Researcher: The residue that stands out at this site is a tryptophan on a helix, lying beside a strand whose edge is open to a partner. The target is a ComK family protein from Staphylococcus, possibly just one domain of it, and the binder is a 79-residue minibinder.
Target sequence: MTVTQPQYENILYIKSSESIGHQLVIQHLTHEQRSQMSMKQYIDQLAYQFQRDVRTQQKIASETLKVHQMIPIFLSKSLILCPLQSQRAAIQYYINVTHVIAASSHQQNTRIHFNNNLSLIVPMPLNQFVRKWKDAYLLTALM
Starting binder: NEEDEREGRRGVVFFHREYRAAVEALRRAVEAARRAGTLDSEELDRLIAAAREAFDELHVAHDGDNEEEQIEAAREENQ

Predicted complex (target, then binder):
Amino acid sequence: MTVTQPQYENILYIKSSESIGHQLVIQHLTHEQRSQMSMKQYIDQLAYQFQRDVRTQQKIASETLKVHQMIPIFLSKSLILCPLQSQRAAIQYYINVTHVIAASSHQQNTRIHFNNNLSLIVPMPLNQFVRKWKDAYLLTALM
Amino acid sequence: NEEDEREGRRGVVFFHREYRAAVEALRRAVEAARRAGTLDSEELDRLIAAAREAFDELHVAHDGDNEEEQIEAAREENQ
């Protein structure tokens, strides 16, 4: 049984910083939240609110989609978190693909446009981001 | 791919309602196969492959002409 958590389903993205003593930025449709948790700690606790385990969700997604890197995390049909970087990246991005409406090139990176007036530049080429979005979005039909 | 790279510096990709329709078609096909008792791993792989192929046929990278207006129109469409 999946309990709907509307406050979390309005998350657009979660971003870390490269600075020592990191703060996470959790961008919601209506406001910005900051947290002193690690990214792993935050995402694990978020998944718990949907009665899901991150490792289990990624295993299912990887086996179903045949993807082995930057594997999306399905938490609900309105909250699917796609990592856009390796674990070693200085800045980590998790994008809720369900709120993305467009993506445009920004030099060799991508500007992601969300279903409000916000956008985010991520260090990934446009064509690669589009492929990640498409795969993550398929999970809404499969899970 | 090479076409996306040639346009990549000013390209825009919209996640149109057609992508959503293709995903819903996949969902319905999976449910239909489940009800019919024909959904095994091979059938699921085939259905997913068909959805990916449909996405590739829908993929349109646009010039950056009036990008702001196009994005705002897409935002309103997705509400």
How does the starting design use that tryptophan?

Modeller: The target's Trp133 meets the binder's Phe15, which also packs on the target's Val100 to Ala103, Phe129 and Val130. Just before Phe15, the binder's first strand pairs backbone to backbone with the target strand, at Ala103 and Ser105. The binder's helices 2 and 3 cover the target's Tyr137, Leu138, Ala141 and Leu142, and its helix 4 reaches His113 to Asn117. Structures and binding effects alike are computed by a model; nothing here is measured.

Researcher: The first variant carries Phe14Trp, Ile48Ala, Arg52Ile and Ile71Thr. In the reference, Phe14 packs on the target's Ala102, Ile48 on Thr64 and Leu142, and Ile71 on His113. Arg52 forms a salt bridge with Asp135 and its side chain hydrogen-bonds to the backbone of Leu65. What happens?

Modeller: The set is predicted to be badly damaging, so the reference stays. Trp14 packs on Ile101 and Ala102, Ala48 keeps only Leu142, Ile52 keeps only Leu65, and Thr71 has no steady contact. The pose shifts too. One likely factor is that uncharged Ile52 cannot pair with Asp135, though the four substitutions can't be separated.

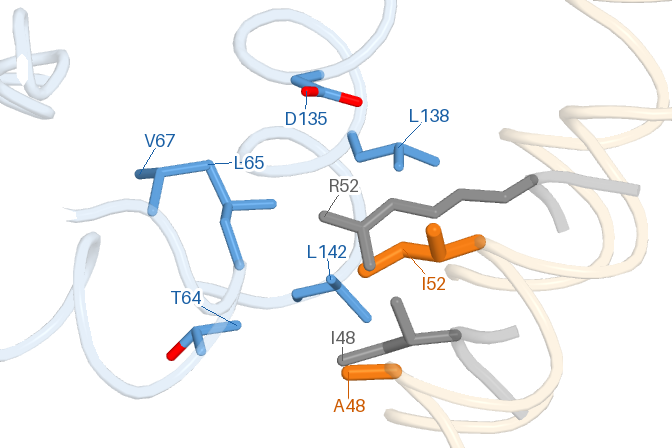
Arg52Ile and Ile48Ala near the target's Thr64, Leu65, Asp135 and Leu142, with the old side chains gray, the new ones orange and the target's residues blue. Dashes in these pictures mark polar contacts in a single prediction; the text counts only contacts that most of the models share.

Researcher: Next come Gly11Lys, Val23Glu and Ile48Arg. Gly11 pairs with the target's Ser105 through its backbone, Val23 packs on Tyr137 and Ala141, and Ile48 sits on Thr64 and Leu142.

Modeller: This variant falls far below the reference, which is kept. Lys11 retains the backbone pairing and adds a contact with Leu126. Arg48 hydrogen-bonds to the backbone of Thr64, while Glu23 keeps Ala141 but loses Tyr137. A charged Glu23 probably suits that mostly greasy patch poorly, but its share of the loss is unknown.

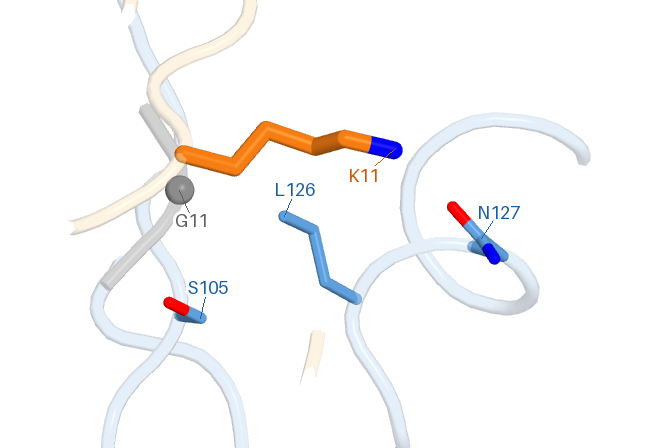
Gly11Lys beside the target's Ser105, Leu126 and Asn127.

Researcher: And Leu26His, Ala51Tyr and Asn78Tyr? Leu26 packs on the target's Ala141 and Leu142, Ala51 only grazes Leu138, and Asn78 lies against Ile101.

Modeller: Together they are disfavored by the calculation, and the reference stands. Both tyrosines gain contacts: Tyr51 with Lys134 and Leu138, Tyr78 with Thr98, Ile101 and Asn115. His26 swaps its old partners for Leu138. More contact doesn't mean a better prediction here; polar His26 may be part of the reason.

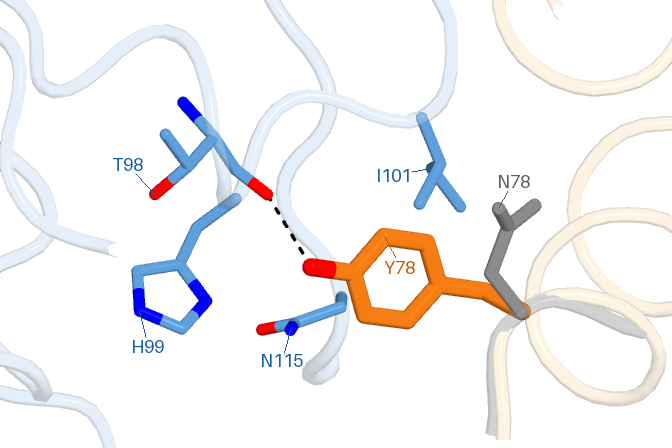
Asn78Tyr near the target's Thr98, His99, Ile101 and Asn115.

Researcher: Now Arg27Lys, Val30Leu, Glu72Gln and Asn78Pro. Arg27 packs on the target's Ala141 and Asn78 on Ile101; Val30 skims Leu142, and Glu72 skims Asn117.

Modeller: Predicted to be tolerated, with no real change, so nothing carries forward. Lys27 still packs on Ala141, with its positive charge near that of Lys77. Leu30 and Gln72 remain marginal, and Pro78 loses Ile101. The Asn78 contact therefore seems to matter little, unless another substitution compensates.

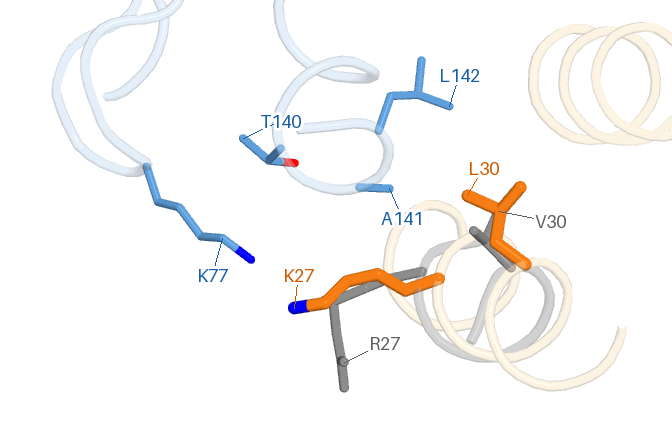
Arg27Lys and Val30Leu near the target's Lys77, Thr140, Ala141 and Leu142.

Researcher: Take Ile48Arg alone, then, replacing the side chain that packs on the target's Thr64 and Leu142.

Modeller: Alone, it underperforms in silico, and the reference is unchanged. Arg48 hydrogen-bonds to the backbone of Thr64 and packs on Leu65, Lys66 and Leu142. Placing a positive charge beside Lys66 is a plausible cost. Elsewhere, Phe15 loses Val130 and Val23 loses Ala141.

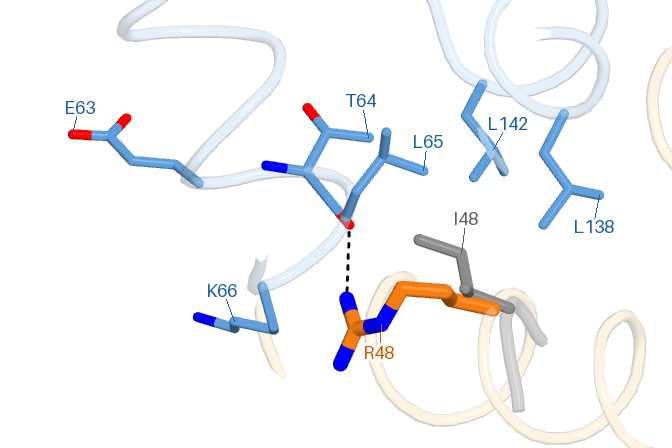
Ile48Arg near the target's Thr64, Leu65, Lys66 and Leu142.

Researcher: What of Gly8Ala, Glu67Asp and Gln79Asn? Gly8 brushes the target's Ser105, Glu67 hydrogen-bonds to Ser104, and Gln79 brushes Asn115.

Modeller: The prediction hardly moves, and the reference remains. Ala8 gains a backbone hydrogen bond to Ser105, whereas Asp67 only grazes Ser104, probably because its side chain is shorter. Asn79 is as marginal as Gln79 was.

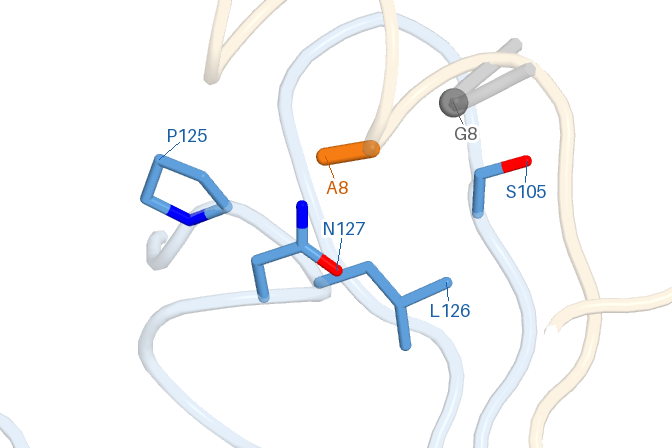
Gly8Ala near the target's Ser105, Pro125, Leu126 and Asn127.

Researcher: Ile71Val is a single substitution on helix 4, where Ile71 packs on the target's His113.

Modeller: It performs on a par with the reference, which stays. Val71 still packs on His113, and Glu67 gains a hydrogen bond to the same residue. Valine is smaller but equally nonpolar, which likely explains the tolerance.

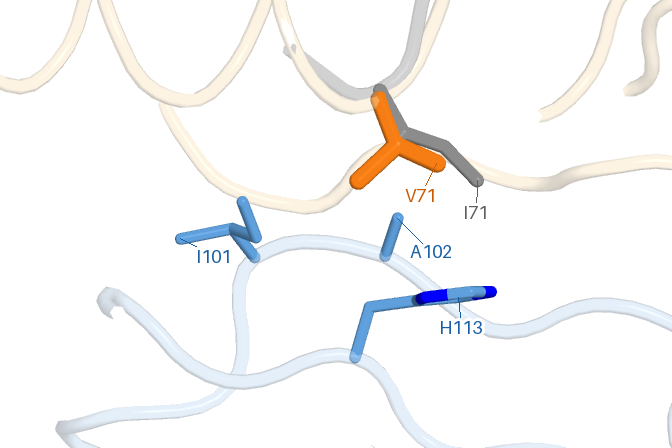
Ile71Val beside the target's Ile101, Ala102 and His113.

Researcher: Then Gly11Ala, Phe14Leu and Arg20Lys. Gly11 pairs with the target's Ser105 by backbone, Phe14 packs on Ala102, and Arg20 packs on Tyr137.

Modeller: No meaningful difference is predicted, so the reference holds. Ala11 keeps the Ser105 pairing, Leu14 touches Ile101 and Ala102 only lightly, and Lys20 still packs on Tyr137. Each substitution keeps much of the original character, which fits the result.

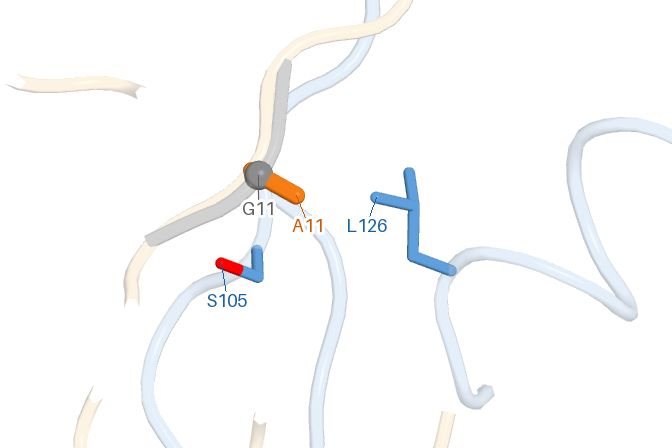
Gly11Ala near the target's Ser105 and Leu126.

Researcher: How about Glu5Thr? Glu5 merely skims the target's Asn127.

Modeller: The calculation is indifferent, and the reference is retained. Thr5 has no steady contact with the target, so little was there to lose.

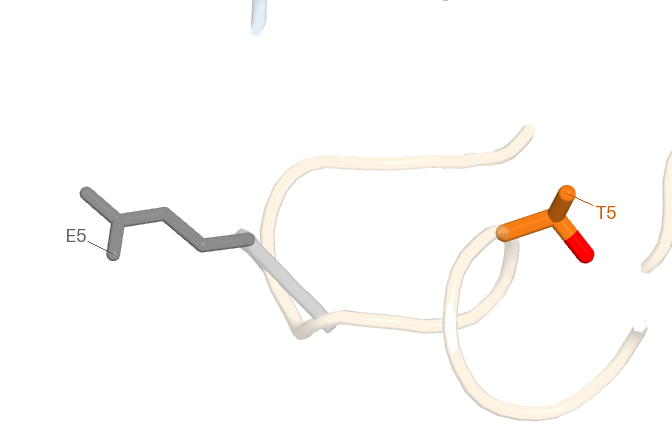
Glu5Thr, with the old binder laid onto the new pose; no target residue is close enough to be drawn.

Researcher: The next variant reaches the tryptophan contact: Phe15Ser, Asp45Asn, Ile71Glu and Arg75Gln. Besides Phe15's packing, Asp45 has a salt bridge with the target's Lys66, Ile71 packs on His113, and Arg75 packs on Ile101, Asn116 and Asn117 while its side chain hydrogen-bonds to the backbone of Phe114 and Asn116.

Modeller: The combination is predicted to be damaging, and the reference stays. Ser15 only brushes Ile101, Ala102 and Trp133; Asn45 brushes Lys66; Glu71 and Gln75 hold nothing steadily. The pose shifts, and the strand pairs differently. Small, polar Ser15 can't fill phenylalanine's place, a likely contributor among four.

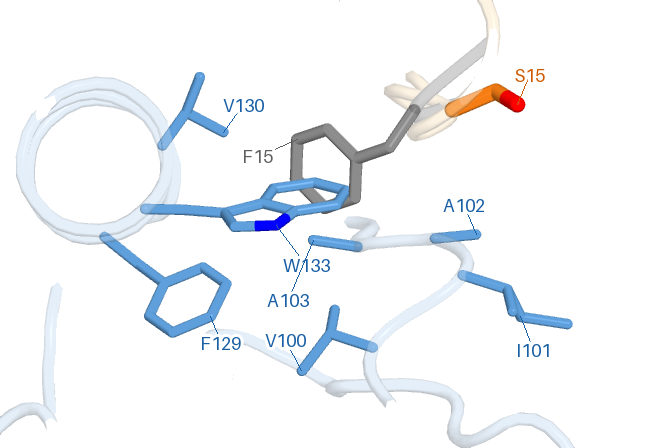
Phe15Ser near the target's Val100 to Ala103, Phe129, Val130 and Trp133.

Researcher: Arg10Gln, by itself? Arg10 makes a backbone hydrogen bond to the target's Ser105.

Modeller: It is tolerated in the prediction, neither gaining nor losing, and the reference is kept. Gln10 just touches Ser105. The arginine's charge appears unnecessary, as its listed contact came from the backbone.

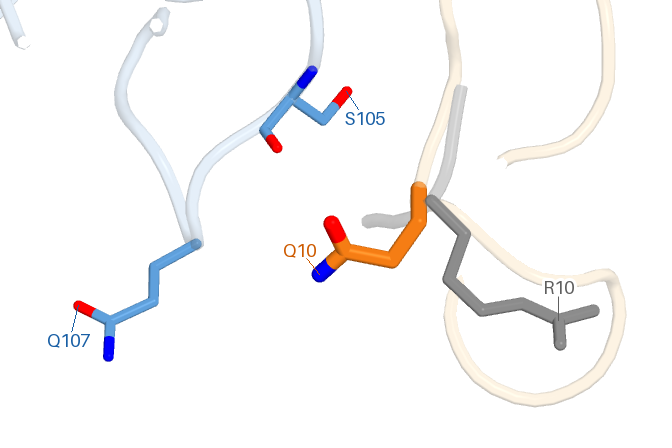
Arg10Gln near the target's Ser105 and Gln107.

Researcher: Now Phe15Tyr, Arg20Ser, Arg52Ile and Phe55Asn. Phe15 has its wide packing, Arg20 lies on the target's Tyr137, Arg52 pairs with Asp135 and bonds to Leu65's backbone, and Phe55 packs on Lys134 and Leu138.

Modeller: It is disfavored by a large margin, leaving the reference in place. Tyr15 and Ser20 barely reach Ile101 and Tyr137, Ile52 moves to Leu138, and Asn55 has only a backbone hydrogen bond to Lys134. The strand pairing at Ser105 and Ala103 is lost as well. Losing aromatic and charged contacts together probably hurts, but no single substitution can be blamed.

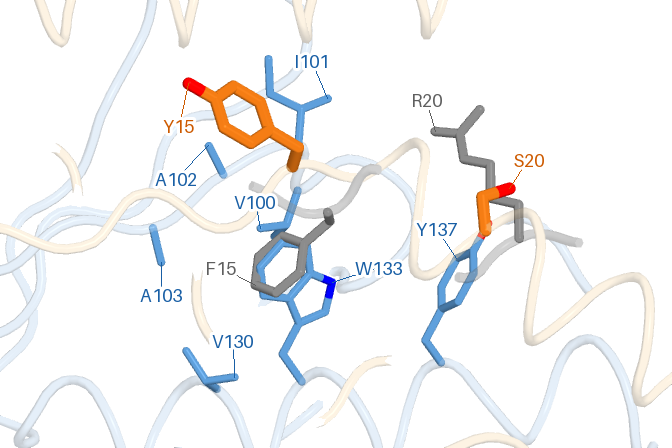
Phe15Tyr and Arg20Ser near the target's Ile101, Ala102, Val130, Trp133 and Tyr137.

Researcher: Arg9Ser, Ile48Thr and Ile71Thr follow. Arg9 has no steady contact, Ile48 packs on the target's Thr64 and Leu142, and Ile71 packs on His113.

Modeller: This trio underperforms the reference, which remains. Ser9 gains a backbone hydrogen bond to Ser105, but Thr48 keeps only Leu142 and Thr71 drops His113. Smaller, more polar side chains on greasy contacts are a likely part of the cause.

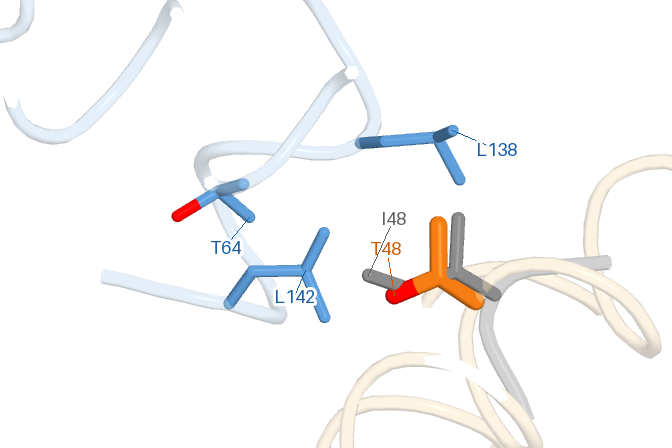
Ile48Thr near the target's Thr64, Leu138 and Leu142.

Researcher: Ile48Arg returns, this time with Ala51Gly and Ile71Val. Again, Ile48 touches the target's Thr64 and Leu142, Ala51 skims Leu138, and Ile71 packs on His113.

Modeller: This variant outperforms in silico and becomes the new reference, carrying Arg48, Gly51 and Val71. Arg48 makes the same contacts as it did alone, Gly51 still skims Leu138, and Val71 stays on His113. Tyr19 and Phe55 now also pack on Tyr137. Arg48 alone was unfavorable and Val71 alone neutral, so the gain depends on Gly51 or on the combination; Gly51 is never tested alone.

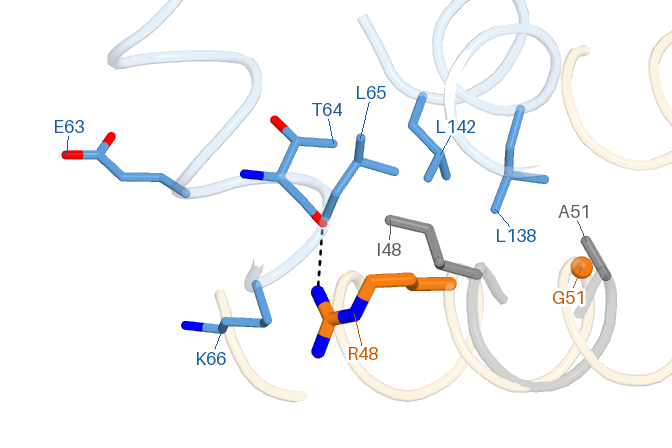
Ile48Arg and Ala51Gly near the target's Thr64, Leu65, Lys66, Leu138 and Leu142.

Researcher: On that reference, try Gly11Arg. Gly11 has only backbone hydrogen bonds, all with the target's Ser105.

Modeller: The substitution is predicted to be advantageous, and Arg11 joins the reference. The Ser105 bonds persist and no other steady contact appears, so the contacts don't explain the gain.

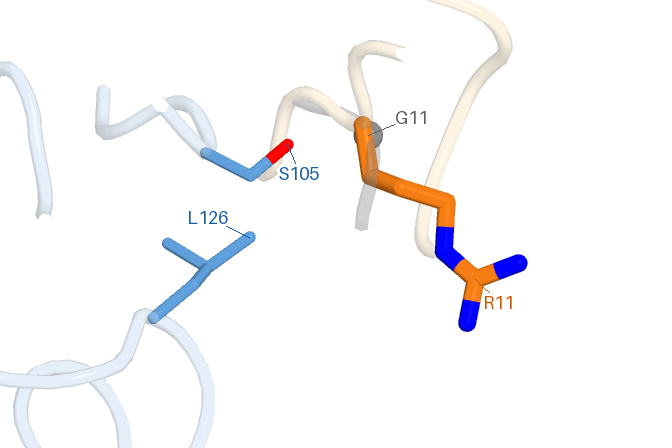
Gly11Arg near the target's Ser105 and Leu126.

Researcher: Asn1Ser, Glu2Asp, Ala49Asp and Ala61Glu come next. None of the old residues steadily touches the target.

Modeller: Even so, the set is favored by the calculation, and all four carry forward. Ser1, Asp2 and Asp49 still touch nothing steadily, and Glu61 only grazes Asn127. Arg11 now packs on Leu126. These contacts don't show which substitution helps.

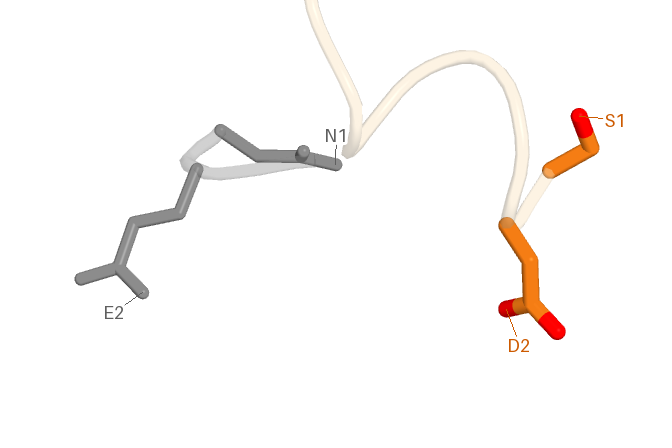
Asn1Ser and Glu2Asp, with the old binder laid onto the new pose; no target residue is close enough to be drawn.

Researcher: What about Phe15Leu, Leu26Met, Arg27His and Arg48Phe? Phe15 has its packing around Trp133, Leu26 sits on the target's Ala141 and Leu142, Arg27 on Ala141, and Arg48 on Leu65, Lys66 and Leu142, with a side-chain bond to Thr64's backbone.

Modeller: Predicted to be damaging, so the reference holds. Leu15 keeps Trp133 and adds Lys134 but loses the rest, including the backbone pairing with Ile101. Met26 and His27 still pack on Ala141, and Phe48 gains greasy contacts along the helix. Leucine lacks phenylalanine's aromatic ring, a possible reason, though the other three changes cloud it.

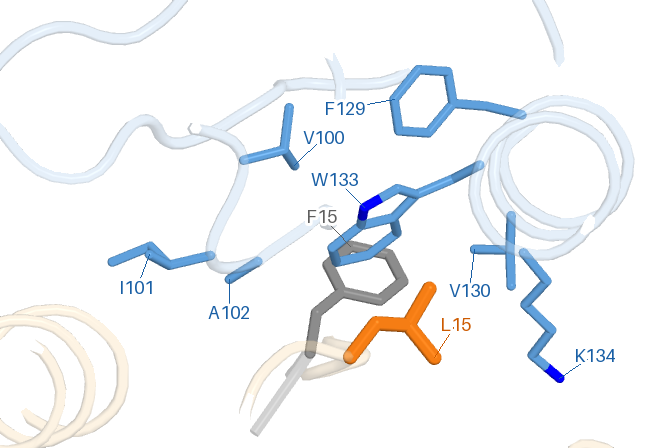
Phe15Leu near the target's Val100 to Ala102, Phe129, Val130, Trp133 and Lys134.

Researcher: Asp45Gln would remove the salt bridge with the target's Lys66.

Modeller: It makes next to no difference in the prediction, and the reference keeps Asp45. Gln45 merely grazes Lys66. That charge pair seems to contribute little here, perhaps because Arg48 also lies near Lys66.

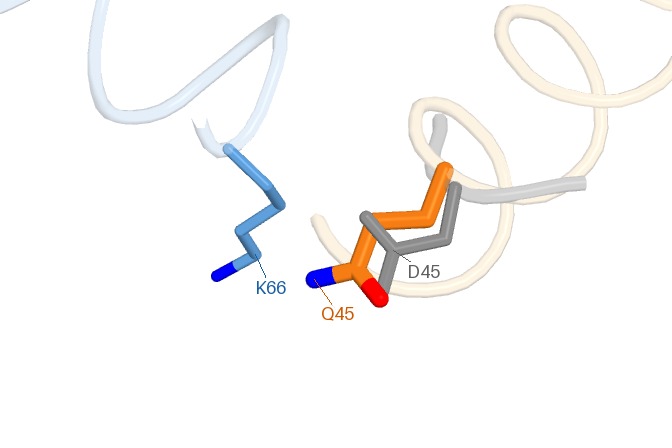
Asp45Gln beside the target's Lys66.

Researcher: And Glu61Arg, where Glu61 just grazes the target's Asn127?

Modeller: Disfavored, so Glu61 stays. Arg61 grazes Asn127 too, but Arg11 loses its packing on Leu126. Two positive side chains near the same part of the target may repel each other.

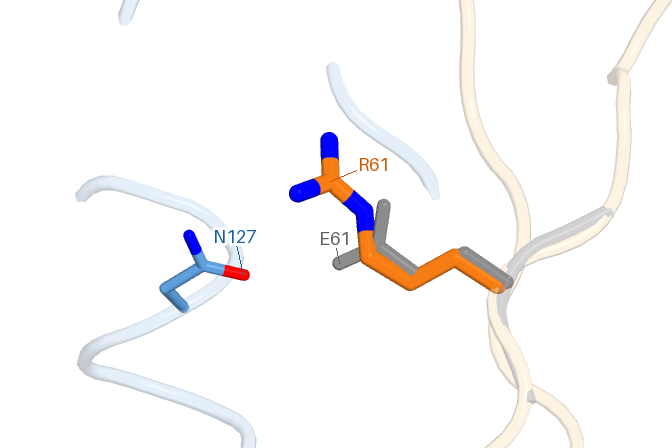
Glu61Arg near the target's Asn127.

Researcher: Which design stands at the end?

Modeller: The reference with Ser1, Asp2, Arg11, Arg48, Asp49, Gly51, Glu61 and Val71 is the best, predicted to be far better than the start.
Best design: SDEDEREGRRRVVFFHREYRAAVEALRRAVEAARRAGTLDSEELDRLRDAGREAFDELHVEHDGDNEEEQVEAAREENQ

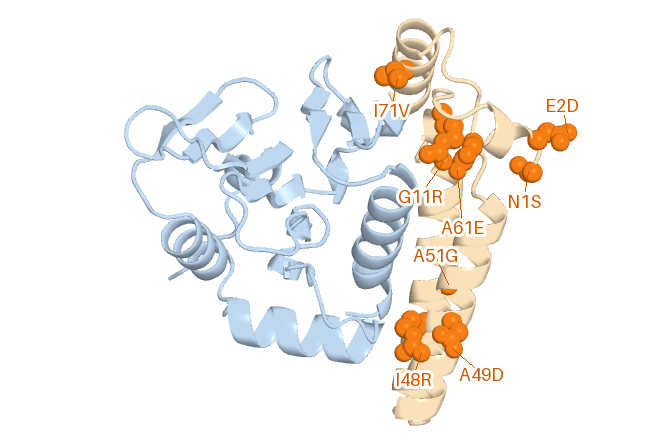
The whole complex, with the target pale blue, the binder pale orange and the side chains that differ from the start shown as orange spheres.

Researcher: So what does this target want from a binder?

Modeller: The predictions favor an aromatic anchor and a paired strand. Keep phenylalanine at 15, against Trp133 and the Ile101 strand: serine, tyrosine and leucine all appear in losing variants, though never alone. Let the backbone at 11 and 13 pair with Ser105 and Ala103. At 11, arginine is the one side chain shown to help by itself.

On the helices, keep Arg52 for Asp135; both variants with isoleucine there do far worse, again in company. Position 71 favors a small greasy residue for His113, valine or isoleucine, while threonine and glutamate appear only in losing sets. Arginine at 48 depends on its company: poor alone, favored with Gly51 and Val71. Glutamate at 61 is preferred to arginine.

Positions 5, 10 and 45 tolerate the single changes tried, so they matter less. Avoid trading greasy or aromatic contacts for small polar ones, and avoid judging a substitution by added contacts alone. Whether any of these designs really binds remains unknown.